# Shaping a helical minibinder against Imm1

The target is the immunity protein Imm1 from Actinomycetes, possibly a single domain of it: MTARTSDLLRSNDIDVRQLTPDVDLVDAIRQLSQDPELGCPWSWTLSSLRDDLPWYEQPALSVGVRDAETGALAWQDQPPMVPANGTNTEPVDYWLGGLHHTPMDAHTELPMELVLRAVAEYVRTGERPACVEWIAAR

The starting design is an 87-residue minibinder: SKEERLEELAERFLEEVERIDPKNKKMYKEAKEFLEKVIEPFREGKIADFRVLSNKFDRFAKELRKKYGEKIDELERIFEEIEEVFQ

Predicted structure:
């Protein structure tokens, strides 16, 4: 992982439209999930800003990494959406950019491979990942 | 009442947006529309919807600070008071 990519992952928000070709966000997140020195679960808000929407209507993808087997997803929209098959029954602790304590809601944790597929889809499309079945948050 | 408090804070929020940049009509219009979306979740008891809107304000405020610097300090303070109404 390059120093530039490592610095990006310490940001709270990542605009996927501004990723340069030398940054592979999916691979970087996968490497973090496999890092025994991660210390705590990390999260990010991924955005793909739309010119046809005002700032308060912009959707975003919350992404979390706990370990090689478990991560998290949430869809920041109105209504907010969570995975139908998310496994946690209570909010769980995550840290935005590895620094700011920001829990992920109930029903957001998923197998890490599905989390990575969703991130890959979002980077490519800027749309809510279709590989996840979404329901309204409770 | 909490609703009266929220309405007072919304008026102060819009006054502050106008003070920051009176020529930016788009920002004022969007702030007004945003506040209408804040009040609806309060009336319906939808705390999750408010948290999403609050996160969006935080990201917006970071962009405003790049352009206006410390002029947005009072706007952020007013929004913190709005958040307290929802507690």
């Amino acid at each position: 992982m390059t120093a530039r990519t490592s610095d990006l992952l310490r940001s709270n928000d990542i605009d996927v439209r501004q990723l340069t070709p030398d940054v592979d966000l999916v691979d970087a997140i996968r490497q973090l999930s496999q890092d025994p020195e991660l210390g705590c679960p990390w999260s990010w808000t991924l955005s793909s800003l739309r010119d046809d929407l005002p700032w308060y209507e912009q959707p975003a993808l919350s992404v979390g990494v706990r370990d090689a087997e478990t991560g998290a997803l949430a869809w920041q929209d109105q209504p907010p959406m969570v995975p139908a098959n998310g496994t946690n029954t209570e909010p769980v602790d995550y840290w935005l950019g590895g620094l700011h304590h920001t829990p992920m809601d109930a029903h957001t944790e998923l197998p890490m491979e599905l989390v990575l597929r969703a991130v890959a889809e979002y980077v490519r499309t800027g749309e809510r990942p279709a590989c996840v079945e979404w329901i309204a948050a409770r | 009442s909490k609703e009266e408090r929220l309405e007072e804070l919304a008026e102060r929020f819009l006054e502050e947006v106008e003070r920051i940049d009176p020529k930016n009509k788009k920002m004022y219009k969007e702030a007004k529309e945003f506040l209408e979306k804040v009040i609806e979740p309060f009336r319906e008891g939808k705390i999750a919807d408010f948290r999403v809107l609050s996160n969006k304000f935080d990201r917006f405020a970071k962009e405003l600070r790049k352009k206006y610097g410390e002029k947005i300090d009072e706007l952020e303070r007013i929004f913190e008071e709005i958040e307290e109404v929802f507690q």

The site on the target combines strand residues, including Asp13 and Gln76, with loop residues, including Trp55 to Gln58, Asp77 to Pro80, and Asp105. All structures and outcomes here are computed, and none comes from an experiment.

Each mutant is built on the working design, the best so far, and replaces it only if the calculation favors the mutant. Every change is in the binder.

## The faces of helices 2 and 3

The first change is Phe60Arg, in helix 3. The starting design has no reliable placement on the target, so Phe60 has no contacts to describe. Predicted affinity increases greatly, and this becomes the working design. Arg60 lies against target Trp55, which suggests a cation–π interaction between its positive charge and the indole ring.

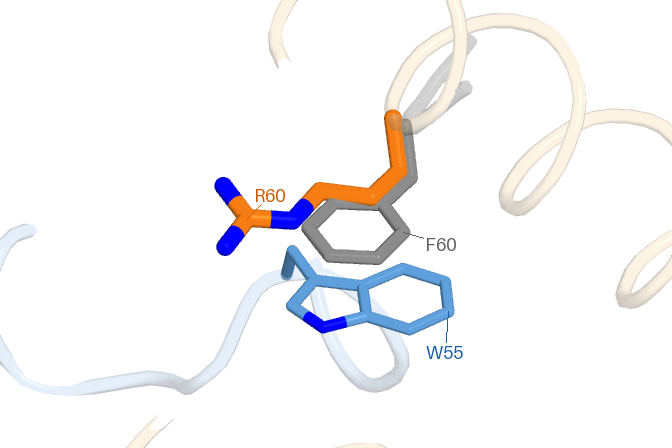
Phe60Arg beside target Trp55, with the old side chain gray, the new one orange and target residues blue. Each close-up shows one of several predicted models, with close polar atoms joined by dashes; the discussion ignores those that don't recur across predictions.

Glu30Phe replaces a helix 2 glutamate that rests against target Trp55 and Tyr56. The calculation strongly disfavors it, and the binder no longer docks convincingly. An aromatic patch need not welcome another ring: phenylalanine may be too bulky and rigid for this spot.

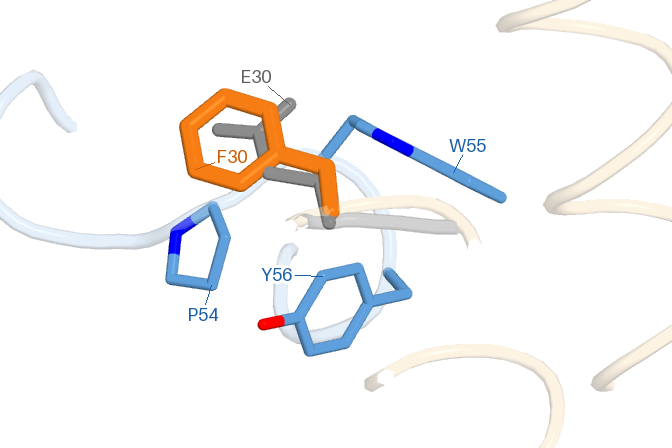
Glu30Phe overlaid on the earlier pose, with target Pro54, Trp55 and Tyr56.

Ala48Val alters a helix 3 residue that just grazes target Pro80. Predicted affinity decreases sharply. Val48 makes no lasting contact, while binder Val52 loses target Asp77 and binder Leu53 loses target Gln78. Valine branches at its β-carbon, which suits helices poorly and may disturb this stretch.

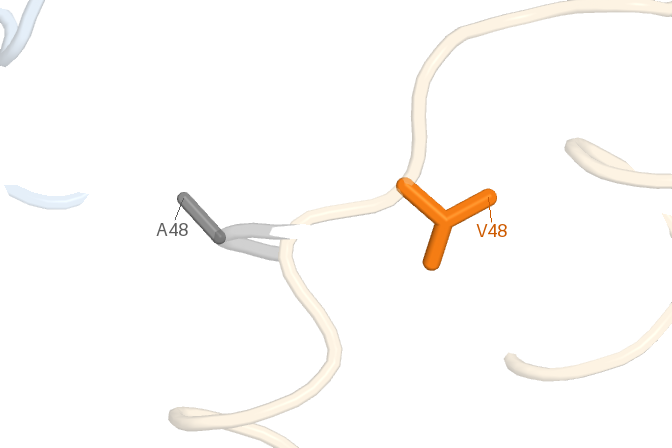
Ala48Val, with the old binder overlaid on the new pose and no target residue near enough to draw.

Asn55Leu changes a helix 3 residue in light contact with target Gln76. This mutant is favored and carried forward. Leu55 brushes target Gln76, Leu96 and Thr102, a setting that may suit a nonpolar side chain. Elsewhere, binder Asp49 meets target Pro80, and binder Arg59 forms a salt bridge with target Asp13. These gains apparently outweigh two losses: binder Val52 leaves target Asp77, and binder Lys56 loses its hydrogen bond to the backbone of target Tyr56.

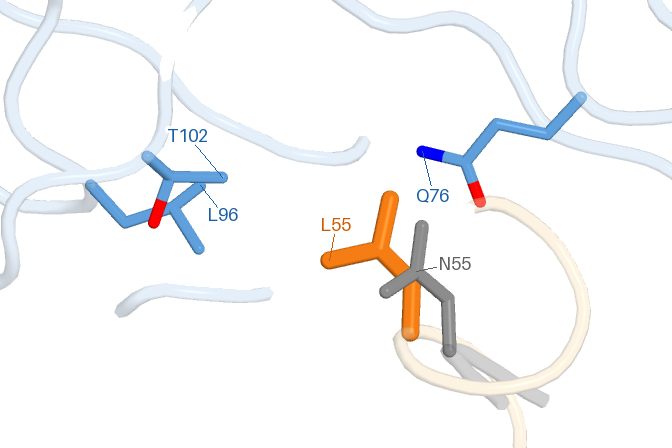
Asn55Leu with target Gln76, Leu96 and Thr102.

The next mutant combines Glu30Val, Ala48Phe and Leu53Gln. Glu30 lies against target Trp55 and Tyr56, Ala48 skims target Pro80, Asp105 and Ala137, and Leu53 skims target Tyr56 and Gln78. A large decrease in predicted affinity follows. With no dependable model of the complex, the blame cannot be assigned to any one change.

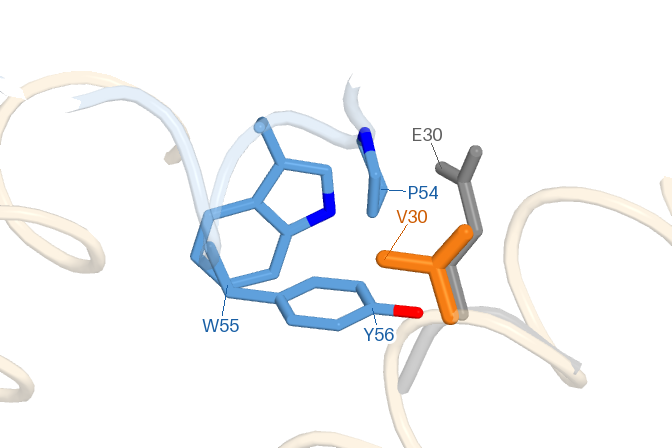
Glu30Val overlaid on the earlier pose, with target Pro54, Trp55 and Tyr56.

Ala48Glu puts a charge where alanine lightly meets target Pro80, Asp105 and Ala137. Predicted affinity is essentially unchanged, so alanine stays. Glu48 sits against target Asp105 and Ala137, and binder Arg59 reaches target Leu49. The added contact may offset repulsion from the aspartate. Since glutamate is tolerated, size alone cannot explain the valine result.

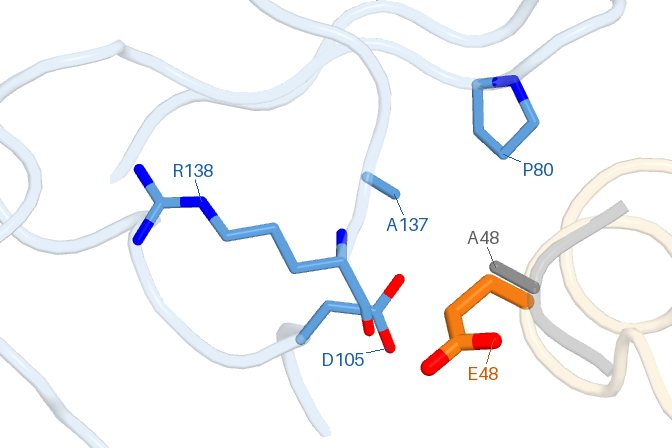
Ala48Glu with target Pro80, Asp105, Ala137 and Arg138.

## Around the target's Trp55–Gln58 loop

Lys56Glu reverses the charge of a helix 3 residue that lies along target Trp55 and Tyr56 and hydrogen-bonds to the backbone of target Gln58. The mutant is heavily disfavored, and its placement becomes uncertain. Glutamate cannot donate that hydrogen bond, and nearby target Glu57 may repel it.

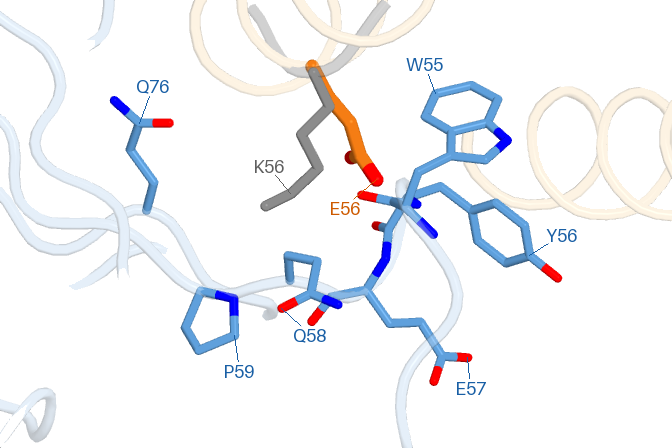
Lys56Glu overlaid on the earlier pose, with target Trp55 to Pro59 and Gln76.

Phe34Asn replaces a helix 2 ring that also contacts target Trp55 and Tyr56. Predicted affinity decreases steeply, and no well-defined complex remains. A small polar amide probably cannot cover the two target rings as phenylalanine does.

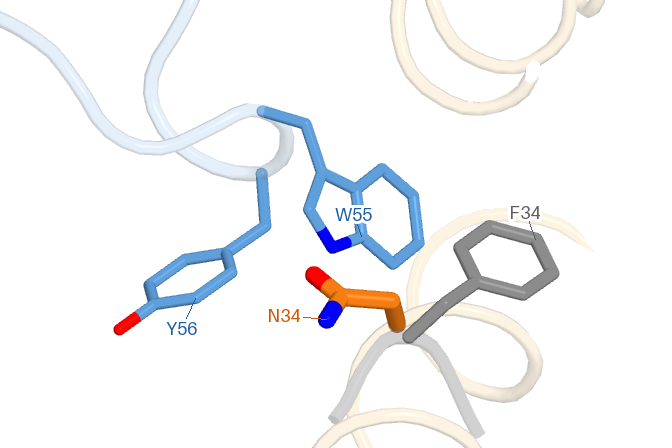
Phe34Asn with target Trp55 and Tyr56.

Glu33Asp, Phe34Trp and Leu55Gln come together. Glu33 touches and hydrogen-bonds to target Tyr56, Phe34 meets both target rings, and Leu55 grazes target Gln76, Leu96 and Thr102. The calculation disfavors the combination. Asp33 and Trp34 keep their predecessors' contacts, and Gln55 gains a hydrogen bond to target Gln76 while losing the other light contacts. This does not clearly explain the result, but it shows that a new hydrogen bond guarantees no improvement.

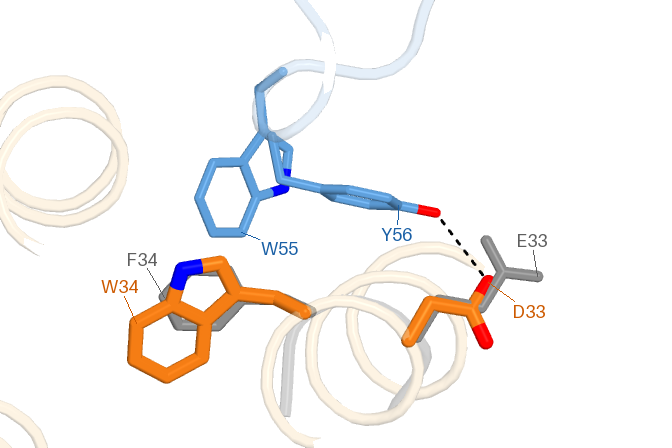
Phe34Trp and Glu33Asp with target Trp55 and Tyr56.

Another mutant joins Pro41Phe, Arg51Lys and Lys56Asn. Pro41, in helix 2, has no stable target contact, and Arg51 forms a salt bridge with target Asp105. Lys56 contacts both target rings and the backbone of target Gln58. Predicted affinity increases, and all three changes enter the working design.

Phe41 now leans on target Gln78, and Lys51 keeps the salt bridge. Asn56 retains the ring contacts and hydrogen-bonds to the backbones of both target Tyr56 and Gln58. Binder Lys37 gains a hydrogen bond to target Gln78, binder Val52 shifts from target Pro80 to Asp77, and binder Arg59 shifts its packing from target Asp13 to Leu49. Removing a helical proline, adding a ring and gripping the loop backbone could each help, but none is tested alone.

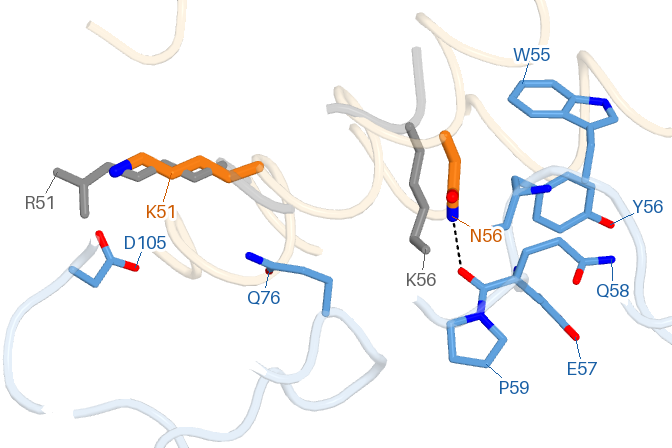
Lys56Asn and Arg51Lys with target Trp55 to Pro59, Gln76 and Asp105.

Glu30Phe, Ala48Trp and Glu63Phe introduce three aromatic side chains. Glu30 contacts target Trp55 and Tyr56, while Ala48 and Glu63 only brush target Pro80 and Leu49, respectively. This set is strongly disfavored and has no reliable docking position. Glu30Phe did similar damage alone, so it may be enough to account for the result.

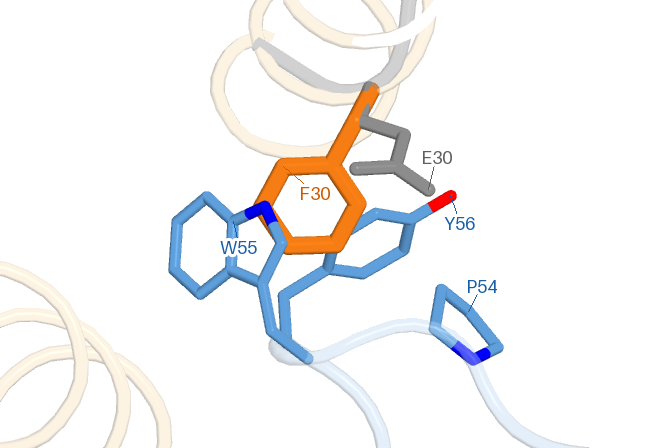
Glu30Phe from the triple mutant, overlaid on the earlier pose with target Pro54, Trp55 and Tyr56.

## Helix 3 near target Leu49 and Asn12

Glu63Tyr changes only the glutamate that grazes target Leu49. The calculation shows no real preference, and the working design stands. Tyr63 finds no steady partner, suggesting that this position lies at the margin of the interface.

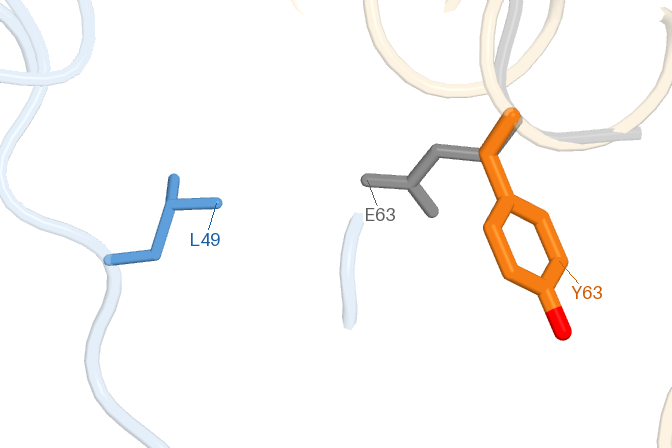
Glu63Tyr with target Leu49.

Glu63Phe tries a ring without the hydroxyl at the same glancing contact. Predicted affinity again holds about level. Phe63 has no persistent contact, and binder Glu30 loses touch with target Tyr56 at no evident cost. This points to positions 30 and 48 as the likelier trouble in the preceding triple mutant.

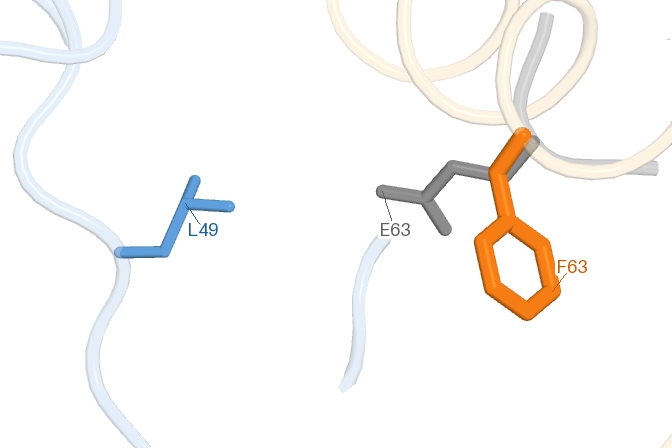
Glu63Phe with target Leu49.

Lys62Gly removes a side chain that just reaches target Asn12. The mutant is neither favored nor disfavored, so lysine remains. Gly62 makes no stable contact. Binder Arg59 trades its salt bridge with target Asp13 for a hydrogen bond to the backbone of target Trp55 and contact with target Gln58, perhaps an even exchange.

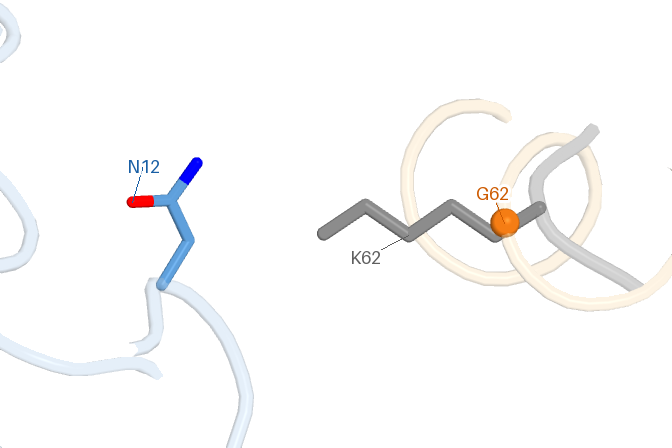
Lys62Gly with target Asn12.

## Side chains facing the target's aromatic pair

Glu30Ile, Glu33Phe and Glu63Thr remove three negative charges. Glu30 meets target Trp55 and Tyr56, Glu33 hydrogen-bonds to that tyrosine, and Glu63 skims target Leu49. Predicted affinity decreases. Ile30 keeps both ring contacts, Phe33 touches the tyrosine without a hydrogen bond, and Thr63 has no steady partner. Binder Leu53 gains contact with target Tyr56, but binder Lys37, Asp49 and Lys51 lose their respective links to target Gln78, Pro80 and Asp105. The lost polar interactions may explain the decrease, though no single change can be blamed.

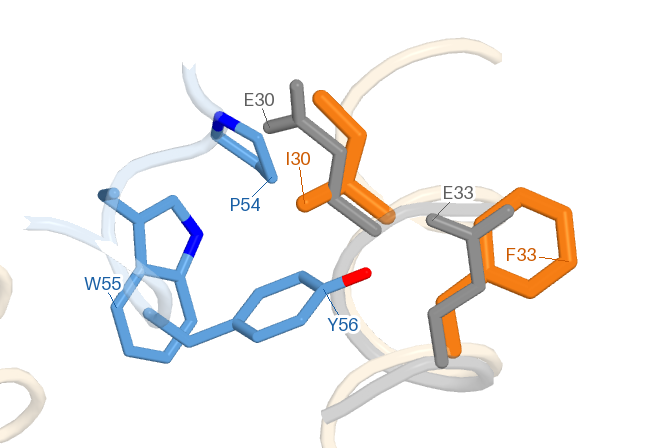
Glu30Ile and Glu33Phe with target Pro54, Trp55 and Tyr56.

Phe57Val shrinks a helix 3 residue that rests against target Trp55. It is disfavored by the calculation. Val57 still reaches the tryptophan, and binder Val52 and Leu53 gain contacts with target Pro80 and Tyr56, respectively. However, binder Glu30, Asp49 and Lys51 lose their respective links to target Tyr56, Pro80 and Asp105. The larger ring may help seat the whole binder.

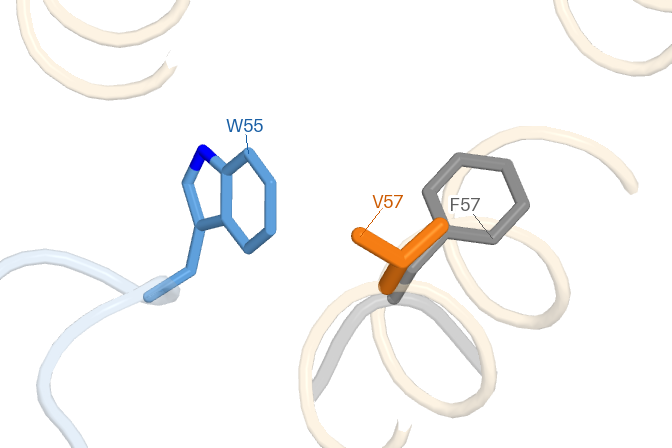
Phe57Val with target Trp55.

## The whole interface

The best design carries Pro41Phe, Arg51Lys, Asn55Leu, Lys56Asn and Phe60Arg. Its interface is confidently modelled, and its predicted affinity is far above that of the start.

Its sequence is: SKEERLEELAERFLEEVERIDPKNKKMYKEAKEFLEKVIEFFREGKIADFKVLSLNFDRRAKELRKKYGEKIDELERIFEEIEEVFQ

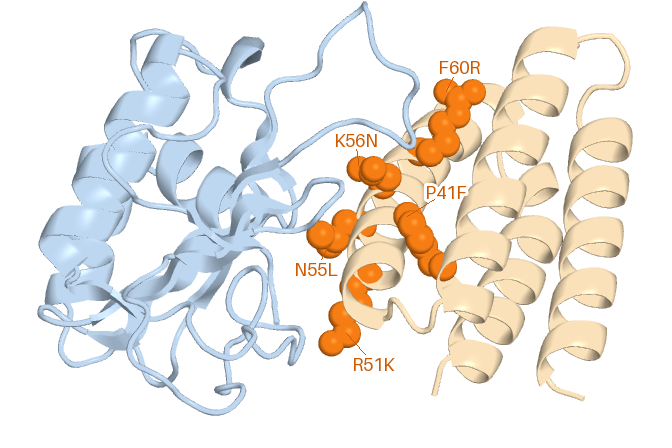
The final complex, with the target pale blue, the binder pale orange and side chains that differ from the start as orange spheres.

The predictions favor a binder that surrounds target Trp55 and Tyr56 from two helices. On the binder, that means arginine at 60, phenylalanines at 34 and 57, glutamate at 30, a hydrogen-bond acceptor at 33, and a donor at 56 that can reach the loop backbone.

Around this core, they favor leucine at binder position 55, beside target Gln76. The best model also sets binder Lys37 and Phe41 against target Gln78, and pairs positive side chains at binder positions 51 and 59 with target Asp105 and Asp13, although these contributions are not isolated. Binder positions 62 and 63 appear tolerant and offer little gain.

On the binder, the predictions argue against phenylalanine at 30, a small polar residue at 34, valine at 48 or 57, and a negative charge at 56.